# Designing a minibinder against FliW

The target is flagellar assembly factor FliW from Halobacteroidaceae.

Target sequence: MRIETTRFGEIEVSEEEIIIFHQGLYGFKDEKQFMLIEDQETDFFWLQAVHNPDLAFVVTEPWAFCQTYEFDLKESVKRELKINGQEDVLVINIVVVPDNPKEMTMNLKAPLVINKRERIGRQIILEDTSYPVKFKLFSDRDNRKVAGNKKVAGNG

Starting binder sequence: NRKSRERRIARRLERLASQQFPGMGSERKKEIVERLMRILEDSADDEDEEKVLKITLLFLKIKFR

Modelled complex:
């Protein structure tokens, strides 16, 4: 099928490329059908709404910027997404691109979890972590340390 | 050497900017690249050159389209 996009014009989409977010995304609960468009010269993707030409999110895999990023999926989320193993799972995080490139950030607090085989996804919130909503992509060396590290030094 | 790396990154950015914005004048492209190289300097000590270029190219595609 062909869809209209503001950024890419008219593009052809196969049904197997569509990912269903049954609960939508935060701030966009009525948009449920998305597709990933790879940006050829970067490691970024565009998460394009199938039925809204103006709506696309920049997304990326978080490990390119935060090597220690990890979280557990609740069993209810695994059942909702029909996840049976890690090979089913794609994790991507929304990137915000403001006018100052030093302020480009990735939302580590609310990843998108996708079952690649079933083509369904959900945006979850990592409530029990200290991962930030605004993790800067352009950081100096001193700021590349992991956020959200729990410390138990007082118990030792 | 750090200056050699910075010059290599700047040349790659100018080439990519020329490909992305063929109608933009050379002075404007140079100004944009110089501004972005200042950002790379903040990130440059041990940062992966390809990662920096990919982020910067994404920024250019979004903001100068």
């Amino acid at each position: 099928m062909r869809i209209e996009t503001t950024r890419f014009g008219e593009i052809e989409v196969s049904e197997e490329e569509i990912i269903i977010f049954h609960q939508g995304l935060y701030g966009f609960k009525d948009e449920k059908q998305f597709m990933l468009i790879e940006d050829q010269e970067t490691d970024f993707f565009w998460l394009q709404a199938v039925h809204n030409p103006d709506l696309a999110f920049v997304v990326t895999e978080p490990w390119a910027f935060c090597q220690t990023y990890e979280f557990d999926l609740k069993e209810s989320v695994k059942r909702e997404l029909k996840i049976n193993g890690q090979e089913d799972v794609l994790v991507i995080n929304i990137v915000v691109v403001p006018d100052n490139p030093k302020e480009m950030t990735m939302n580590l607090k609310a990843p998108l979890v996708i079952n690649k085989r079933e083509r369904i996804g959900r945006q979850i919130i990592l409530e029990d972590t200290s991962y930030p909503v605004k993790f800067k992509l352009f950081s100096d060396r001193d700021n590349r340390k992991v956020a959200g590290n729990k410390k138990v030094a007082g118990n030792g | 050497n750090r200056k050699s790396r910075e010059r290599r990154i700047a040349r790659r950015l100018e080439r990519l900017a020329s490909q992305q914005f063929p109608g933009m004048g050379s002075e404007r492209k140079k100004e944009i690249v110089e501004r972005l190289m200042r950002i790379l300097e903040d990130s440059a000590d041990d940062e992966d050159e390809e990662k920096v270029l990919k982020i910067t190219l994404l920024f250019l595609k979004i903001k100068f389209r």

All structures here are computed, so every effect on binding is a prediction, not a measurement.

## Step 1: Lys51→Trp, Lys54→His, Leu58→Val

Is this variant predicted to be a better binder than its parent, the starting design? No, it is predicted to be worse. In the parent's third helix, Lys51 hydrogen-bonds to the backbone of target Ala64, Lys54 forms a salt bridge with target Asp43, and Leu58 rests against target Phe44. The variant cannot be placed reliably, so damage to these contacts is only a plausible explanation. The parent stays.

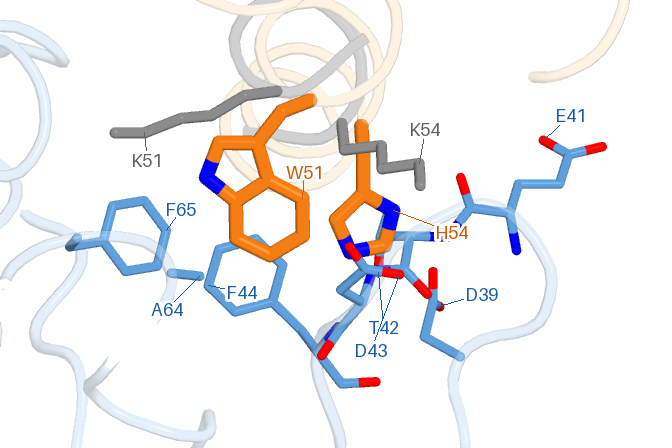
Lys51→Trp and Lys54→His are overlaid on the parent's pose near target Asp43, Ala64 and Phe65, with old side chains gray, new ones orange and target residues blue. Dashes in these pictures mark polar contacts in a single prediction; the discussion ignores those that don't recur across predictions.

## Step 2: Ser43→Leu, Leu58→Ile, Phe59→Trp

Are these mutations beneficial, detrimental or neutral? They are predicted to be beneficial, and the variant becomes the parent. Binder Leu43 packs against target Phe138, which serine only grazes. Ile58 reaches beyond target Phe44 to Asp39 and Trp46. Trp59 keeps phenylalanine's contacts with target Val97, Asp99, Pro101 and Met104, and adds a hydrogen bond to the Pro98 backbone, something a phenyl ring cannot offer. Any of the three could contribute.

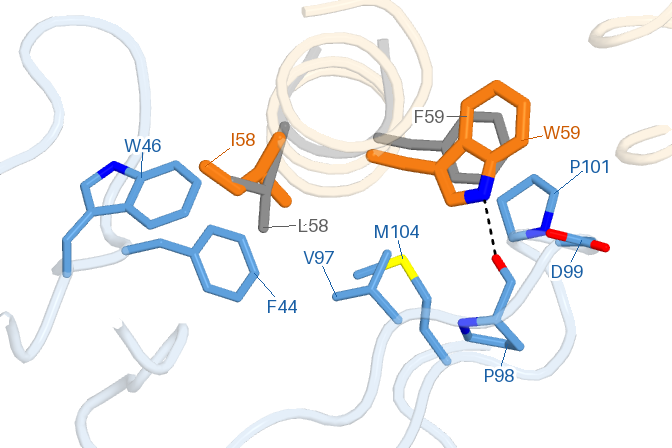
Phe59→Trp and Leu58→Ile are shown with target Phe44, Trp46, Val97, Pro98 and Met104.

## Step 3: Asp46→Gly, Lys51→Met, Lys54→Arg

Is this variant predicted to bind the target more strongly? No, it is expected to bind far more weakly, and is discarded. The parent's Asp46 and Lys54 pair with target Arg144 and Asp43, while its Lys51 now bonds to the backbone of target Leu137. Methionine's side chain cannot donate that bond, and glycine removes a charge and may loosen the loop. With no dependable model of the new complex, the cause is uncertain.

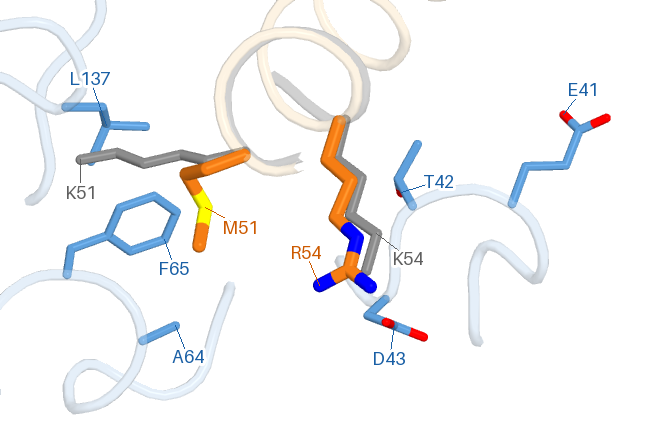
Lys54→Arg and Lys51→Met appear with target Asp43, Phe65 and Leu137.

## Step 4: Asp45→Glu, Lys54→Met, Ile58→Met

How do these mutations change predicted affinity? They probably leave it unchanged, so the parent is kept. Binder positions 45 and 54 give up salt bridges to target Arg141 and Asp43. In exchange, Met54 reaches target Phe44 and Phe65, and Met58 adds target Val58. Extra nonpolar packing may offset the lost charge pairs, which suggests that neither bridge is indispensable.

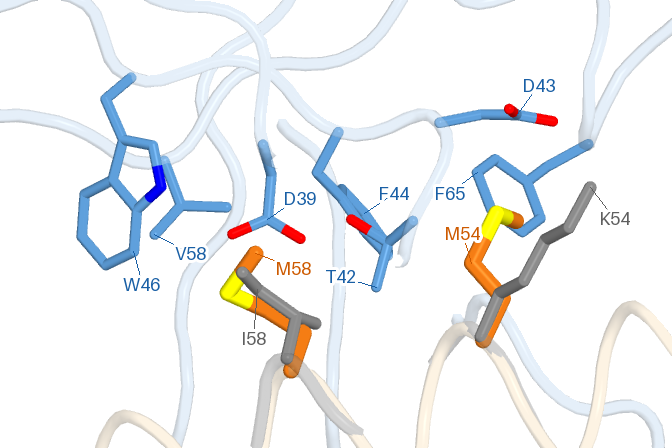
Ile58→Met and Lys54→Met are shown among target Asp43, Phe44, Trp46, Val58 and Phe65.

## Step 5: Ile55→Val, Ile62→Val

Is the double valine variant predicted to be the better binder? Yes, it is predicted to be better, and both mutations carry forward. Though one carbon smaller, binder Val55 still meets target Phe44, Phe65, Met104, Leu137 and Phe138. Val62 keeps target Trp46 and Val97 but loses Val58, which binder Ile58 picks up. Binder Lys51 also gains target Phe138. The smaller side chains may let the helix settle more comfortably on this hydrophobic surface.

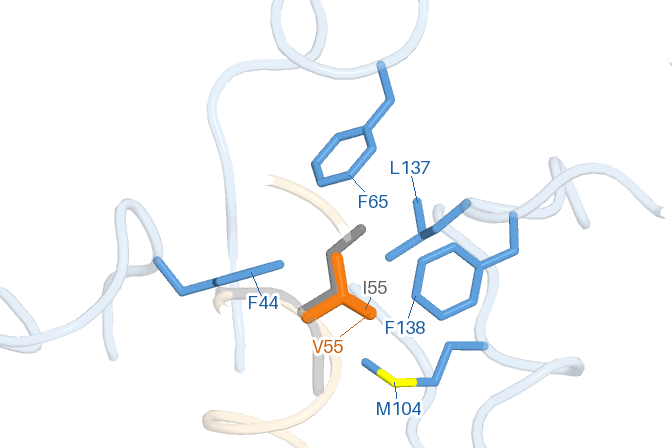
Ile55→Val is shown with target Phe44, Phe65, Met104, Leu137 and Phe138.

## Step 6: Arg2→Ala, Leu36→Lys, Ala44→Tyr

Would you call this set beneficial, detrimental or neutral? The prediction is strongly detrimental, and the parent stays. In the binder's loop, Ala44 makes a backbone hydrogen bond with target Ser139 and touches Arg144, whereas Tyr44 holds no lasting contact. The bulky ring may displace the loop. Binder Ala2 loses arginine's proximity to target Arg141, and position 36 only skims the target before and after.

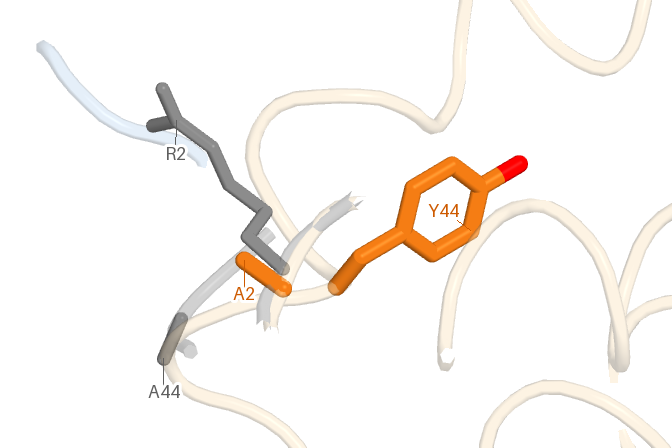
Ala44→Tyr and Arg2→Ala are shown with the parent overlaid on the new pose and no target residue near enough to draw.

## Step 7: Glu6→Trp, Lys29→Ile, Val52→Leu

Is this variant expected to bind more strongly? Yes, it is predicted to, and it becomes the parent. Binder Leu52 lies against target Phe138 as valine does, and its longer side chain may fit the ring better. Binder Arg65 also gains a hydrogen bond to the backbone of target Thr6. Positions 6 and 29 make no persistent target contact in either design, so the contacts do not explain any part they play.

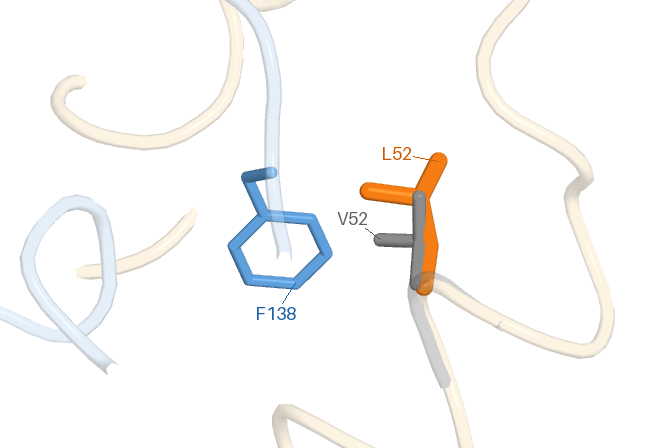
Val52→Leu is shown beside target Phe138.

## Step 8: Arg2→Gly, Ala44→Glu, Lys51→Ala

What do these mutations do to predicted affinity? They probably lower it, and are dropped. All three binder positions lose their partners: target Arg141 for position 2, Ser139 for position 44, and Phe65, Phe138 and the Leu137 backbone for position 51. Lysine offers both a long nonpolar stem and a hydrogen-bonding tip, and alanine supplies neither, though its share of the loss is unknown.

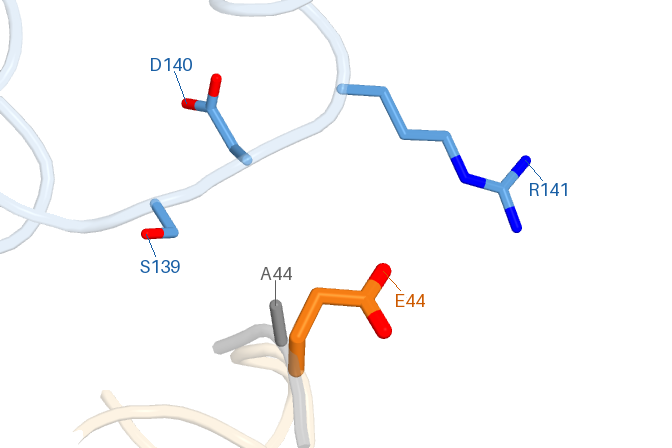
Ala44→Glu appears with target Ser139, Asp140 and Arg141.

## Step 9: Glu41→Arg, Leu52→Ser, Val55→Ile

Is this variant predicted to outdo the parent? No, it is predicted to be worse, so the parent remains. The binder's small, polar Ser52 hardly reaches target Phe138, a likely cost. Ile55 adds contact with target Leu137 but reverses part of step 5, a reminder that more contacts need not mean a better fit. Position 41 only brushes target Arg141 with either charge.

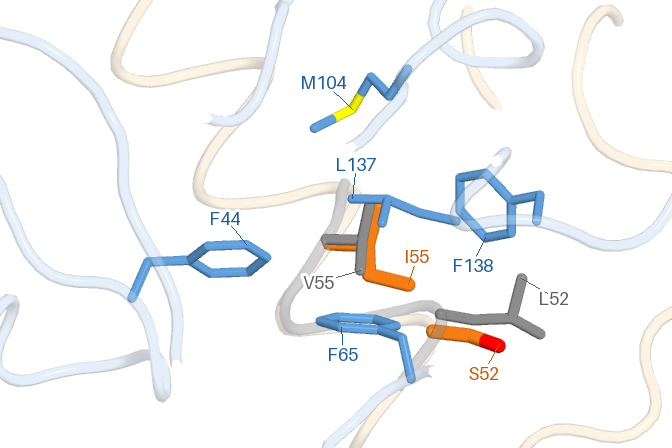
Val55→Ile and Leu52→Ser are shown with target Phe44, Phe65, Leu137 and Phe138.

## Step 10: Asp42→Met, Glu47→Val, Ile58→Arg

Is this combination beneficial, detrimental or neutral? It is computed to be strongly detrimental, and is set aside. The parent's Asp42 pairs with target Lys102, and its Glu47 bonds to the backbone of target Ser139. Nonpolar side chains can do neither. Arg58 would also bring a charge into the hydrophobic patch of target Phe44, Trp46 and Val58. These reasons are inferred, since the variant's placement is unreliable.

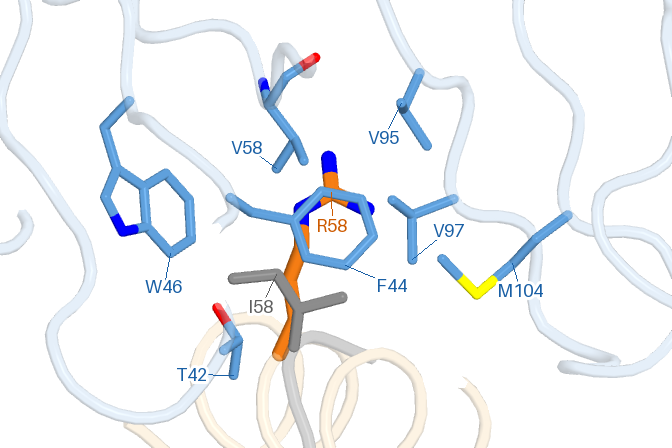
Ile58→Arg is overlaid on the parent's pose near target Phe44, Trp46, Val58 and Val97.

## Step 11: Asp42→Asn, Lys54→Pro, Leu57→Phe

Is stronger binding predicted for this variant? No, far weaker binding is predicted, and the parent stays. Binder Asn42 loses the salt bridge to target Lys102 and the backbone bond to Arg141. Pro54 keeps only target Thr42, and because proline lacks a backbone NH, it may also distort the helix. Phe57 touches target Glu41 and Thr42 just as leucine does.

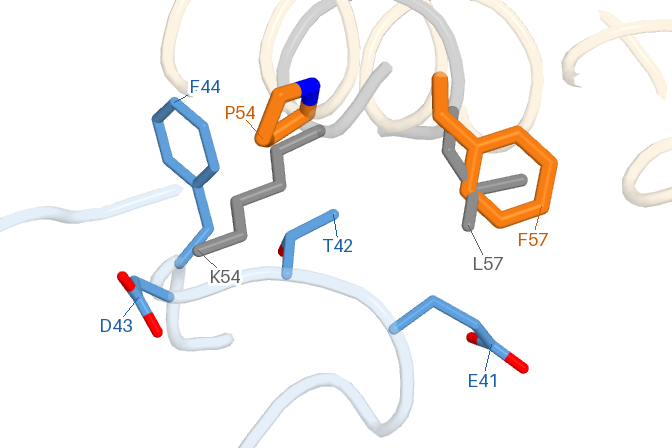
Lys54→Pro and Leu57→Phe appear with target Glu41, Thr42, Asp43 and Phe44.

## Step 12: Glu47→His, Lys54→Ser, Lys63→Asp

How does this set change computed affinity? It probably lowers it greatly, and is rejected. Binder Lys63 lies along target Val97 and Pro98, bonds to the Val97 backbone and pairs with Asp99. Asp63 trades all this for likely repulsion from Asp99. Binder Ser54 swaps the salt bridge with target Asp43 for a bond to its backbone, while His47 keeps target Phe138 but loses the Ser139 bond.

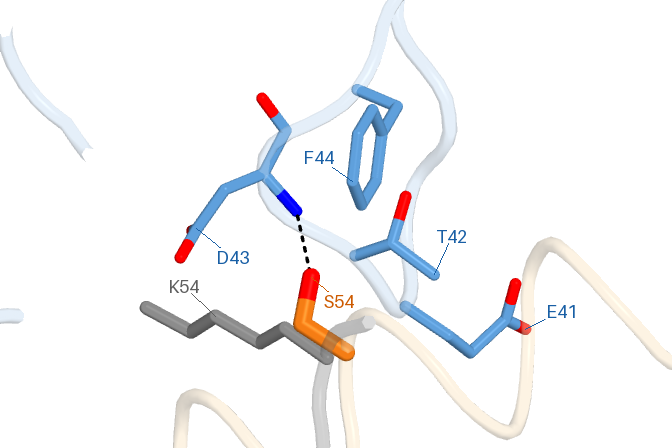
Lys54→Ser is shown with target Glu41, Thr42, Asp43 and Phe44.

## Step 13: Arg2→Asn, Leu52→Tyr

Is this variant predicted to be the better binder? No, it is predicted to be worse, and the parent is kept. Binder Tyr52 still meets target Phe138, but Asn2 loses target Arg141. Binder Leu43 also lets go of target Lys102, and Arg65 loses its bond to target Thr6. The larger ring may shift the binder, or Arg2 may help despite sitting near a like charge.

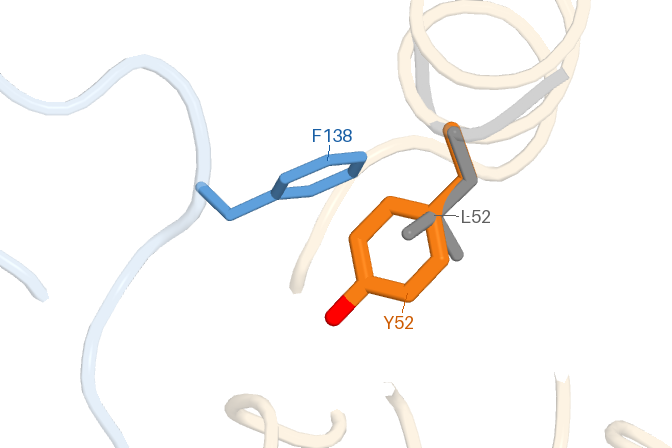
Leu52→Tyr is shown beside target Phe138.

## Step 14: Asp42→His, Lys63→Val

Is this pair beneficial, detrimental or neutral? It is predicted to be detrimental, and neither mutation is kept. Binder His42 preserves the backbone bond with target Arg141 but not the salt bridge to Lys102. Val63 merely grazes target Pro98, giving up Val97 and Asp99. Losing charge pairs on the same target loop is the likely cost.

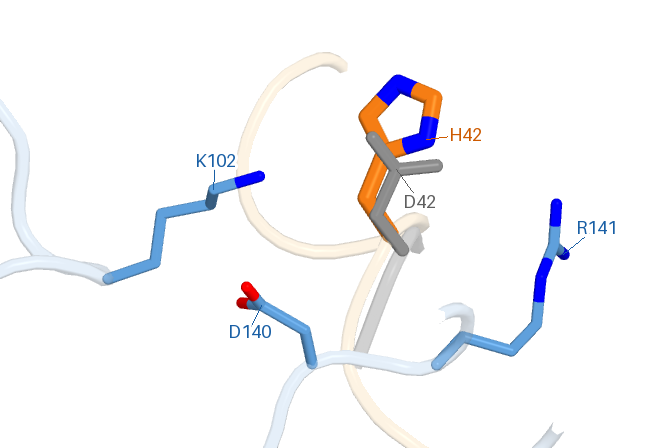
Asp42→His appears with target Lys102, Asp140 and Arg141.

## Step 15: Leu52→Ser, Ile58→Ala, Lys61→Arg

Is this variant predicted to bind more tightly? No, it is expected to bind far more weakly, so the parent stands. Binder Ser52 again loses most contact with target Phe138. Ala58 keeps target Phe44 but falls short of Asp39, Trp46 and Val58. Arg61 pairs with target Asp39 alone, whereas lysine also engages Glu41. Thinner hydrophobic packing plausibly contributes.

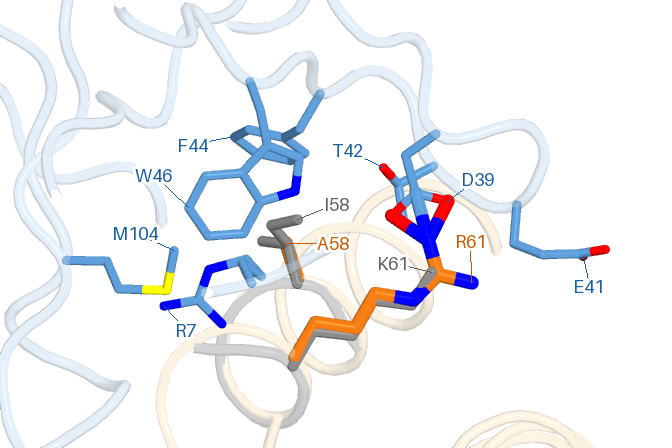
Lys61→Arg and Ile58→Ala are shown with target Asp39, Glu41, Phe44 and Trp46.

## Step 16: Leu57→Glu, Trp59→Ile, Lys63→Val

How do these mutations affect modeled affinity? They probably lower it sharply, and are discarded. No trustworthy arrangement emerges, so the clues come from the parent. Binder Glu57 would put a negative charge beside target Glu41, Ile59 cannot make tryptophan's bond to target Pro98, and Val63 cannot pair with target Asp99.

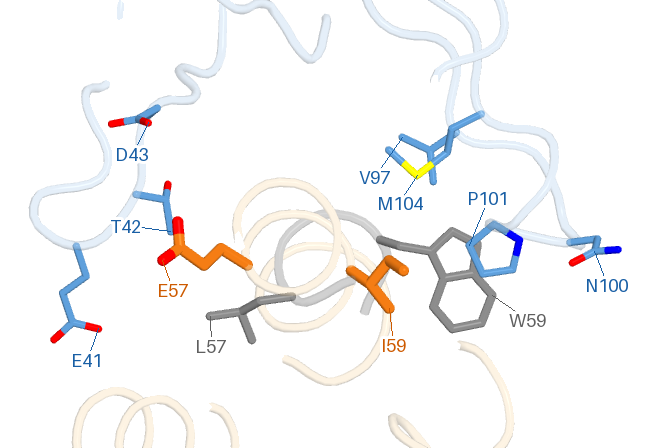
Trp59→Ile and Leu57→Glu appear with target Glu41, Thr42, Val97, Pro101 and Met104.

## Step 17: Glu41→Asp, Asp45→Glu, Lys63→Ala

Is this variant predicted to improve on the parent? No, it is predicted to be worse, and is dropped. Binder Ala63 loses target Val97, Pro98 and Asp99, consistent with the other replacements of this lysine. The acidic swaps sit at the fringe near target Arg141 but may matter too, since binder Ala44 loses its backbone bond with target Ser139.

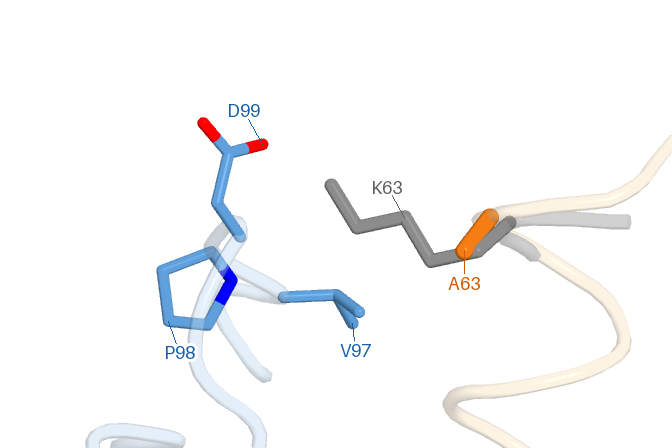
Lys63→Ala is shown with target Val97, Pro98 and Asp99.

## What FliW wants from a binder

The best design comes from step 7 and is predicted to bind far better than the start. It carries Glu6→Trp, Lys29→Ile, Ser43→Leu, Val52→Leu, Ile55→Val, Leu58→Ile, Phe59→Trp and Ile62→Val.

Final binder sequence: NRKSRWRRIARRLERLASQQFPGMGSERIKEIVERLMRILEDLADDEDEEKLLKVTLIWLKVKFR

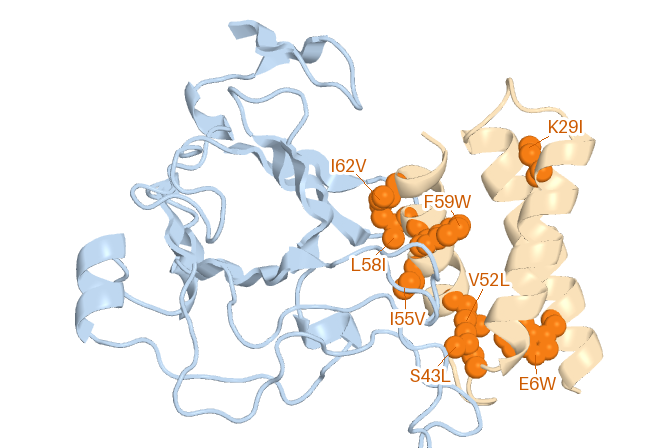
The final complex shows the target in pale blue and the binder in pale orange, with mutated side chains as orange spheres.

Because mutations always come in groups here, each position's preference is an inference. The predictions favor a third helix with a well-fitted hydrophobic face: valines at binder positions 55 and 62 and isoleucine, or perhaps methionine, at 58, together covering target Phe44, Trp46, Phe65 and Val97. Binder Trp59 combines packing with a hydrogen bond, and leucines at 43 and 52 suit target Phe138.

Around this core, the predictions favor complementary charges: binder Lys63 with target Asp99, binder Asp42 with target Lys102, and binder Lys61 with target Asp39 and Glu41. Binder position 54 accepts lysine or apparently methionine, while Ala44, Glu47 and Lys51 hold the target's backbone. Designs fare worse with a charged or undersized residue at binder position 58, serine or tyrosine at 52, a larger residue at 44, proline in the helix, acids facing target acids, or any tested replacement of Lys63 or Arg2.